Researcher: The target is Coil containing protein, from unclassified Caudoviricetes.

Target sequence: MNTKERIKEAVKAGVKIRSIADKAEVSYYRISSVVNPASYKSETKFDRFEEARINEALDNIKNAI

Starting nanobody: QVQLVESGGGLVQPGGSLRLSCVASGFSFSSSRRIFIGWFRQAPGKEREGLSLISTSSSGYTSYSDSVKGRFTISRDNAKNTVYLQMNSLKPEDTAVYYCVAEILRSGGYYYYWGQGTQVTVSS

Modeller: All the structures here are computer-generated, and the effects on binding are predicted from them rather than measured.

Researcher: Numbering sequentially along each chain, what does G109R do in the binder's CDR3?

Modeller: The predicted effect is neutral. Neither glycine nor arginine makes lasting contact with the target here, and the starting design remains the parent sequence.

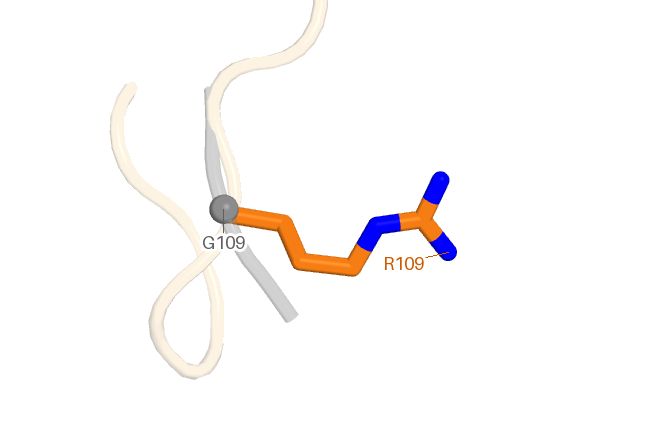
G109R, with the old residue gray and the new one orange; target residues, blue in close-ups, are too distant to appear. Each close-up shows one of several predicted models, with close polar atoms joined by dashes; the description keeps to bonds found in a majority of the models.

Researcher: What about L105I+Y110P, in the same loop?

Modeller: The pair is predicted to boost binding and joins the parent sequence. Leu105 only grazes target Glu25, whereas Ile105 rests against target Arg53, as binder Arg34 now does too. Pro110 gives up tyrosine's hydrogen bond to Glu25 and most of its packing. Better nonpolar cover for the Arg53 side chain may outweigh that loss, but neither substitution can be credited alone.

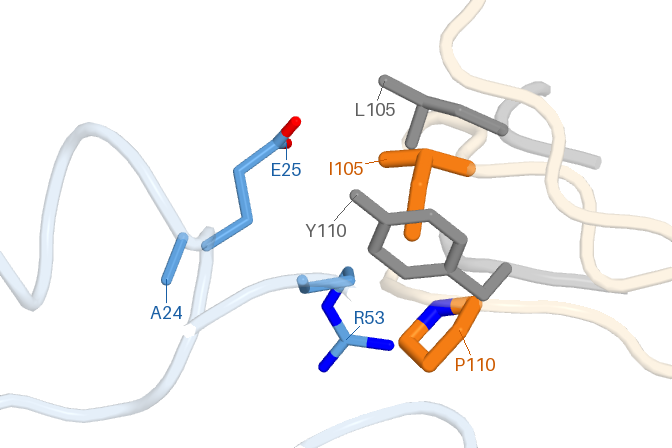
L105I+Y110P beside target Ala24, Glu25 and Arg53.

Researcher: And S32Y in CDR1?

Modeller: Predicted binding is essentially unchanged, so serine stays. Neither side chain engages the target, although the neighbouring binder Arg33 gains a salt bridge to target Glu25.

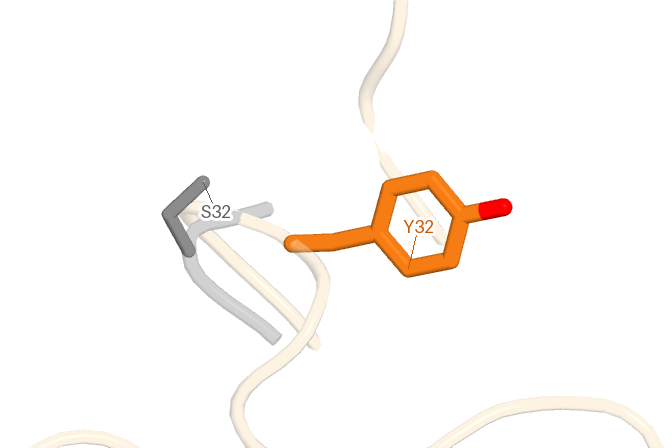
S32Y, with no target residue near enough to draw.

Researcher: How does F36I+I37V+G109R fare, spanning CDR1 and CDR3?

Modeller: The predicted effect is positive, and all three carry forward. The smaller Ile36 keeps phenylalanine's contacts with target Phe49, Ala52 and Arg53, but neither it nor binder Ser59 now packs against target Glu56. Positions 37 and 109 have no stable target contact before or after. The contacts don't explain the gain or single out its source.

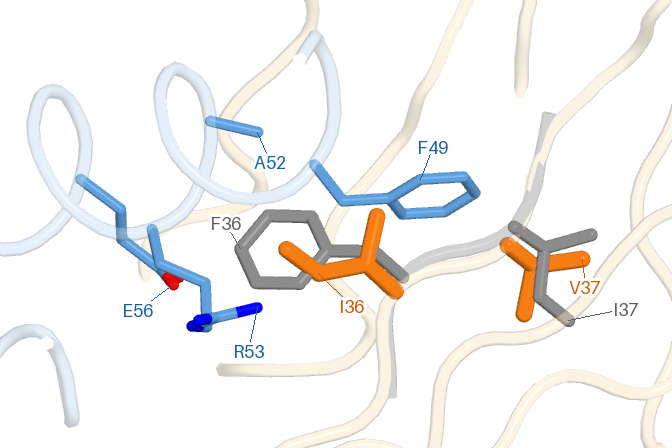
F36I+I37V with target Phe49, Ala52, Arg53 and Glu56.

Researcher: What happens when I105R puts a charge in CDR3?

Modeller: It is predicted to diminish binding, so Ile105 stays. Arginine still lies against target Glu25 and Arg53 and adds a salt bridge to Glu25, while binder Ser63 gains a hydrogen bond to target Arg48. But the new charge sits close to Arg53, and repulsion may outweigh those gains.

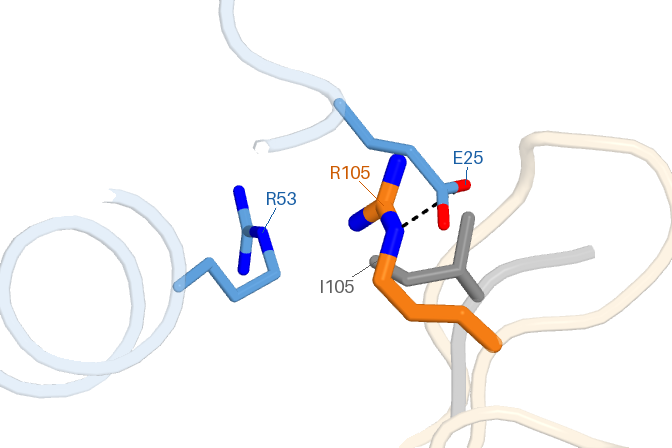
I105R beside target Glu25 and Arg53.

Researcher: And Y61L in CDR2?

Modeller: The predicted effect is negative, and it is dropped. Binder Tyr61 lies along target Ala52, Asn55 and Glu56 and hydrogen-bonds to Asn55. Leucine has no hydroxyl and loses both that bond and the Ala52 contact, which may be the cost in this parent sequence.

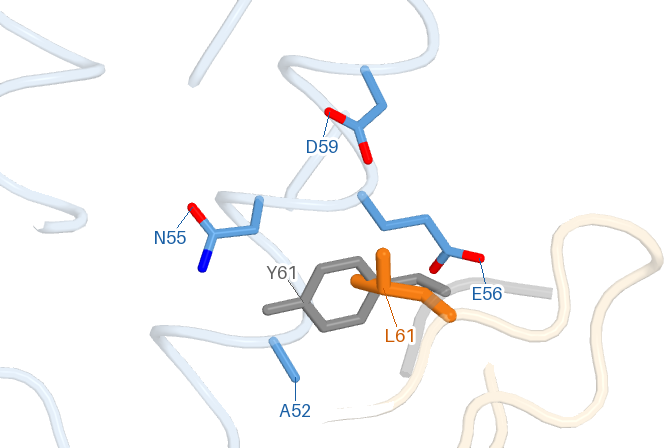
Y61L with target Ala52, Asn55, Glu56 and Asp59.

Researcher: What comes of removing a CDR3 charge with E103Q?

Modeller: Binding is predicted to diminish, so glutamate stays. Binder Glu103 touches target Phe49 and Arg53 and forms a salt bridge with the latter. Glutamine keeps the Phe49 contact but offers Arg53 only a hydrogen bond, suggesting that the charge itself matters.

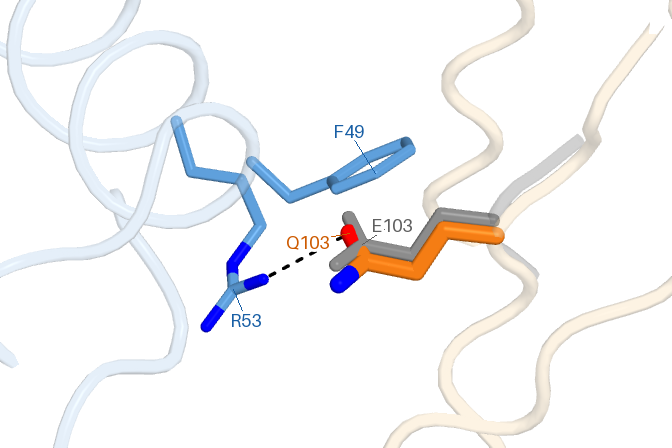
E103Q beside target Phe49 and Arg53.

Researcher: How does Y61M compare with the parent sequence?

Modeller: Its predicted effect is strongly negative, and it is discarded. Methionine reaches target Ala52 and Glu56 but loses Asn55 altogether. Leucine at least touches Asn55, which might account for its smaller penalty, though the contacts hardly explain so large a drop.

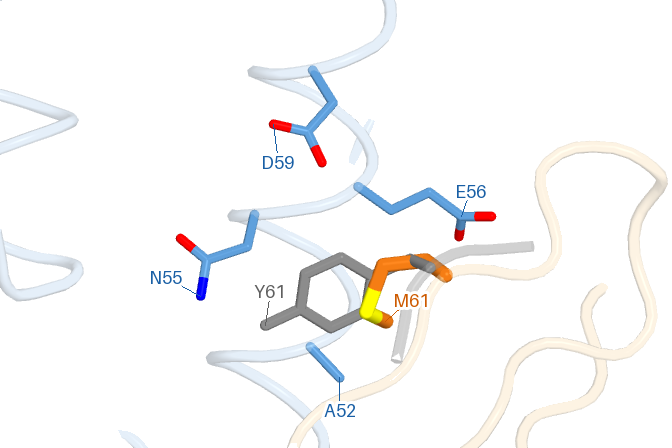
Y61M with target Ala52, Asn55, Glu56 and Asp59.

Researcher: What about I36F+I105R?

Modeller: This step is predicted to diminish binding, and neither substitution is kept. Binder Phe36 and Ser59 regain their packing against target Glu56. Arg105 again pairs with target Glu25 while sitting near the positive Arg53, and it is the likelier cause, since it is also unfavorable alone.

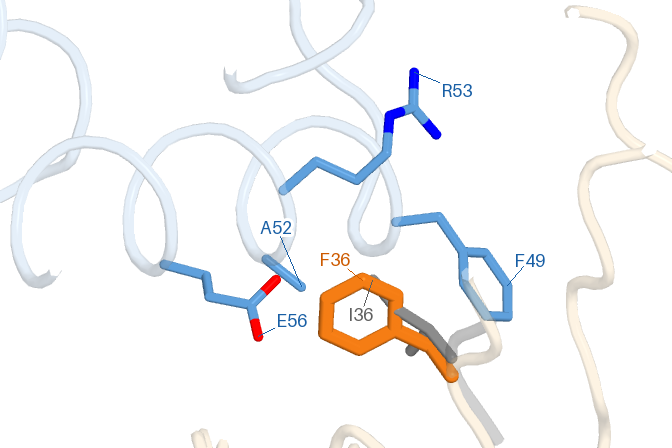
I36F with target Phe49, Ala52, Arg53 and Glu56.

Researcher: What does S32Y do on the present parent sequence?

Modeller: Here the predicted effect is positive, and Tyr32 is adopted. It still makes no persistent target contact. Elsewhere, binder Ser59 settles against target Glu56, and binder Arg34 loses a hydrogen bond to the backbone of target Lys23. An indirect effect on loop shape is possible, but the contacts leave the cause open. The same substitution can fare differently once the sequence around it changes.

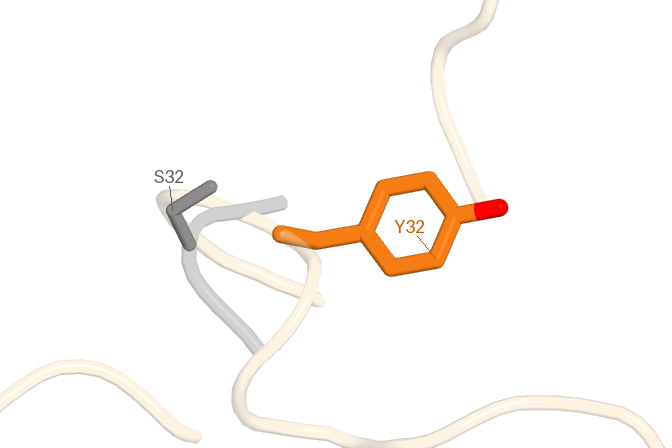
S32Y, with no target residue within drawing distance.

Researcher: And R34L, further along CDR1?

Modeller: It is predicted to diminish binding, so Arg34 stays. Despite lying near target Arg53, this arginine forms salt bridges with target Glu25 and Glu56. Leucine contacts target Ala24, Glu25 and Arg53, and the CDR2 contacts around Glu56 rearrange, but these apparently cannot replace the charge pairing.

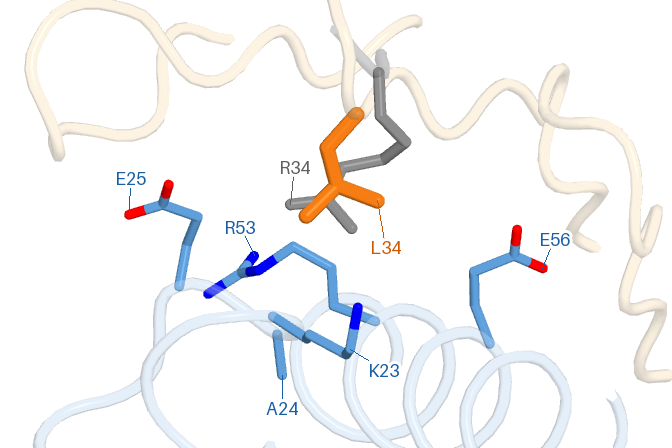
R34L among target Lys23, Ala24, Glu25, Arg53 and Glu56.

Researcher: What does I36F do alone?

Modeller: The prediction is about level, and Ile36 remains. Phenylalanine adds a contact with target Glu56, while binder Arg34 gains packing there and a bond to the target's Lys23 backbone. Either hydrophobic residue seems adequate to cover target Phe49, Ala52 and Arg53.

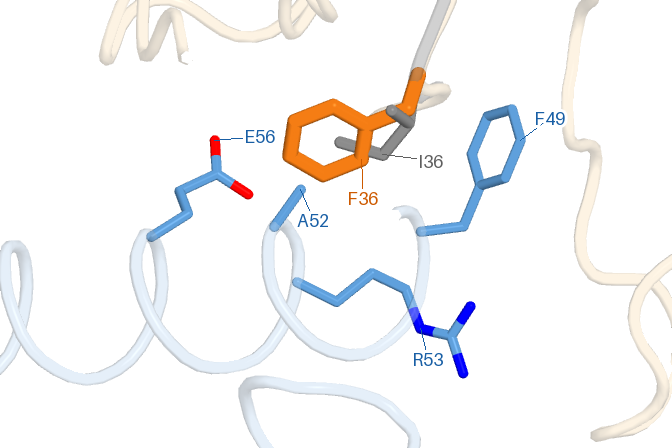
I36F beside target Phe49, Ala52, Arg53 and Glu56.

Researcher: How about Y61N+E103G?

Modeller: The predicted effect is negative, and the pair is set aside. Asn61 trades contacts with target Ala52 and Asn55 for a hydrogen bond to Asp59. Gly103 loses the salt bridge to target Arg53 and scarcely reaches Phe49. Binder Arg34 and Tyr112 gain hydrogen bonds, evidently without compensating. Given E103Q, the lost bridge is a plausible cause, though this step doesn't isolate it.

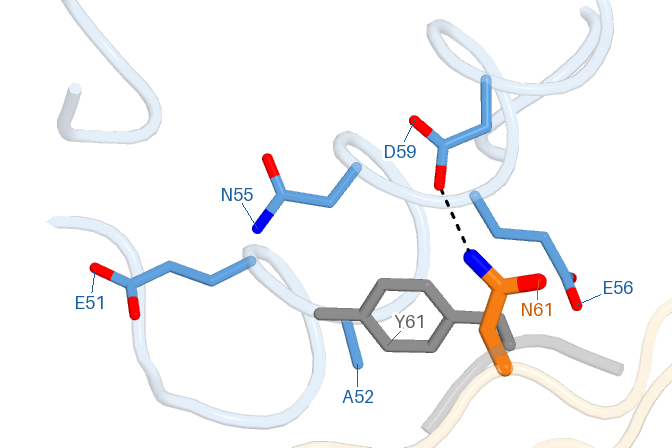
Y61N with target Ala52, Asn55, Glu56 and Asp59.

Researcher: What follows from adding aromatic rings to CDR2 with L53F+S59Y?

Modeller: No appreciable change is predicted, so the parent sequence stands. Phe53 covers target Arg48 and Phe49 as leucine does. Tyr59 gives up serine's hydrogen bond to target Glu56, but extends to Asp59 and Asn60 and bonds to Asn63 on the target. The wider footprint brings no net predicted benefit.

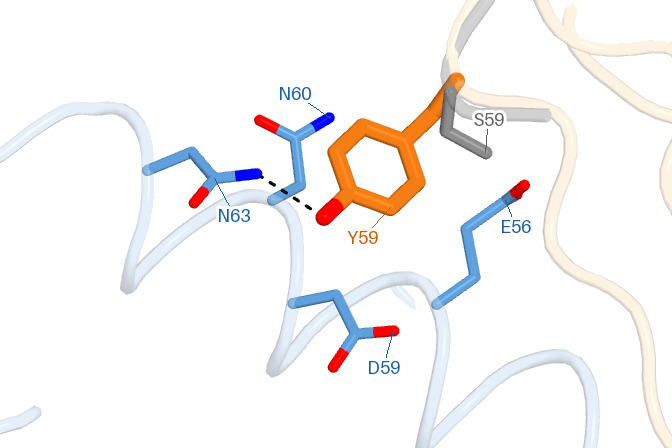
S59Y with target Glu56, Asp59, Asn60 and Asn63.

Researcher: And R34L+E103R?

Modeller: Together they are predicted to diminish binding sharply, and both are rejected. Leu34 forfeits the salt bridges to target Glu25 and Glu56, and Arg103 forfeits the one to target Arg53, keeping only its Phe49 contact. Binder Ile105 also comes away from Arg53. The drop exceeds that for R34L alone, suggesting that the charge reversal adds its own cost.

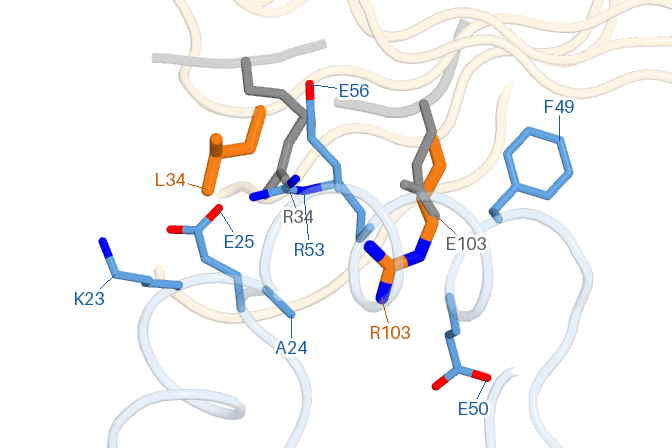
R34L+E103R with target residues including Glu25, Phe49, Arg53 and Glu56.

Researcher: What about L53A+S57T in CDR2?

Modeller: The predicted effect is negative, so neither is retained. Ala53 still touches target Arg48 but falls short of Phe49. Thr57 preserves the hydrogen bond to target Glu56 and adds packing, and binder Arg34 and Ser63 gain hydrogen bonds. Uncovering part of the hydrophobic Phe49 ring seems the likelier problem, although the two substitutions aren't separated.

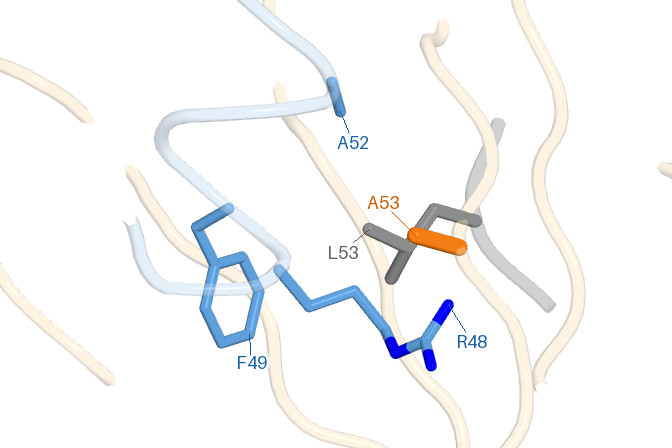
L53A beside target Arg48, Phe49 and Ala52.

Researcher: How does the same loop respond to S57A+Y61A?

Modeller: Predicted binding is about the same, and the parent sequence is unchanged. Ala57 loses its hydrogen bond to target Glu56, and binder Ser59 loses its packing there. Ala61 touches Glu56 but no longer target Ala52 or Asn55. The contacts don't explain this tolerance, though Tyr61 already lacks its Asn55 hydrogen bond in this parent sequence and may have less to lose.

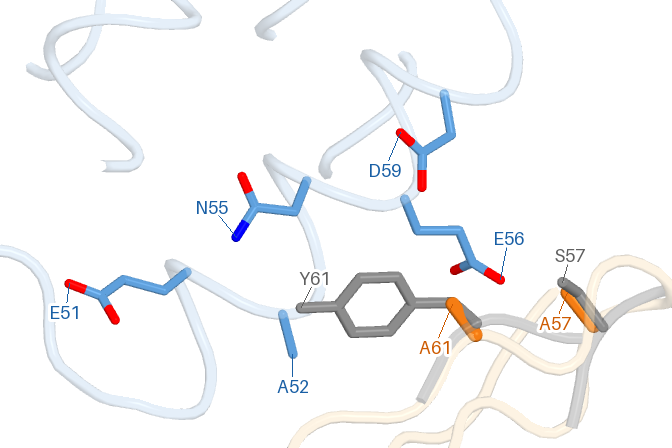
S57A+Y61A with target Ala52, Asn55, Glu56 and Asp59.

Researcher: And I105M in CDR3?

Modeller: The predicted effect is neutral, so isoleucine stays. Methionine lies against the same target residues, Glu25 and Arg53, although binder Ile36 loses touch with Arg53. An uncharged, hydrophobic chain seems to suit this spot better than arginine does.

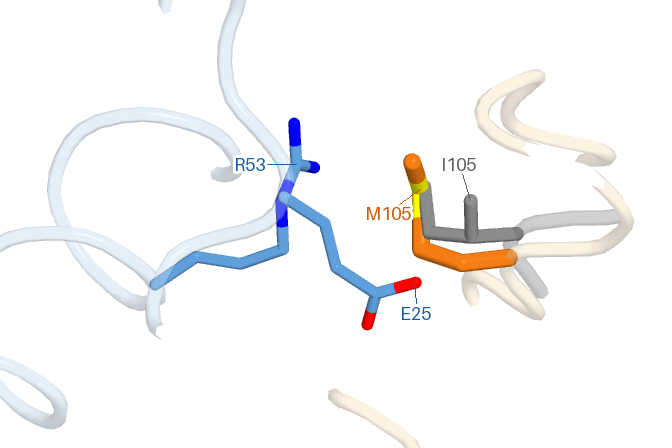
I105M beside target Glu25 and Arg53.

Researcher: What does Y61N do by itself?

Modeller: It makes little predicted difference and isn't adopted. Asn61 keeps contact with target Glu56 and swaps Ala52 and Asn55 for a hydrogen bond to Asp59, while binder Ser59 loses its packing against Glu56. This points to E103G as the costly half of Y61N+E103G.

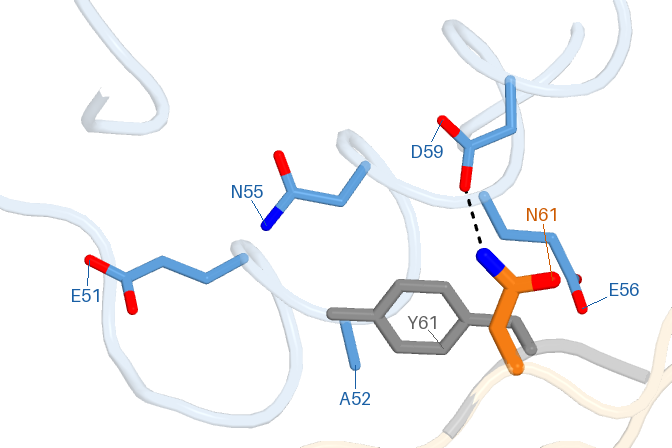
Y61N beside target Ala52, Asn55, Glu56 and Asp59.

Researcher: Which design is best overall?

Modeller: The one carrying S32Y+F36I+I37V+L105I+G109R+Y110P. It is predicted to bind far better than the start, and its interface is modelled with confidence.

Final sequence: QVQLVESGGGLVQPGGSLRLSCVASGFSFSSYRRIIVGWFRQAPGKEREGLSLISTSSSGYTSYSDSVKGRFTISRDNAKNTVYLQMNSLKPEDTAVYYCVAEIIRSGRPYYYWGQGTQVTVSS

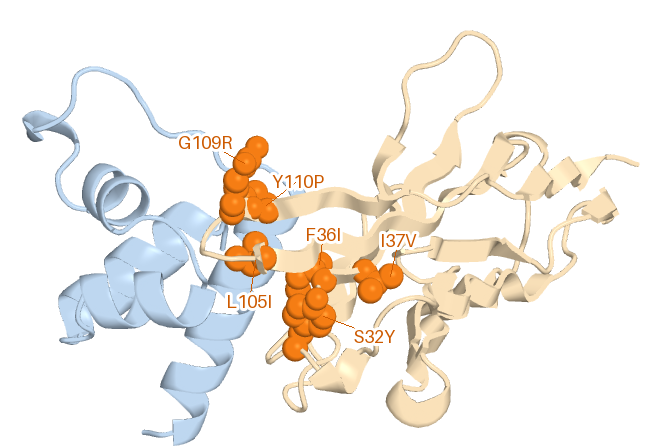
The whole final complex, with the target pale blue, the binder pale orange and side chains that differ from the start as orange spheres.

Researcher: So what does this target want from a binder?

Modeller: The predictions favor hydrophobic cover over the target's helical patch around Phe49 and Ala52, with matched charges beside it. Binder Ile36, Phe40, Leu53, Val101 and Tyr112 surround Phe49. Positions 36 and 53 appear to accept either a sizeable aliphatic chain or an aromatic one.

Target Arg53 is best met by a negative charge at binder position 103 and an uncharged, hydrophobic side chain at 105. Binder Arg34 pairs with target Glu25 and Glu56, and binder Arg33 also reaches Glu25. Binder Ser55, Ser57 and Ser59 hydrogen-bond to Glu56, though not every one of those bonds seems necessary.

The predictions argue against removing or reversing the binder's charge at 103, leucine at 34, arginine at 105 and probably a very small residue at 53. Position 61 calls for caution: leucine and methionine are unfavorable where tyrosine bonds to target Asn55, while smaller residues are tolerated in a parent sequence without that bond. Extra contacts alone do not reliably improve predicted binding.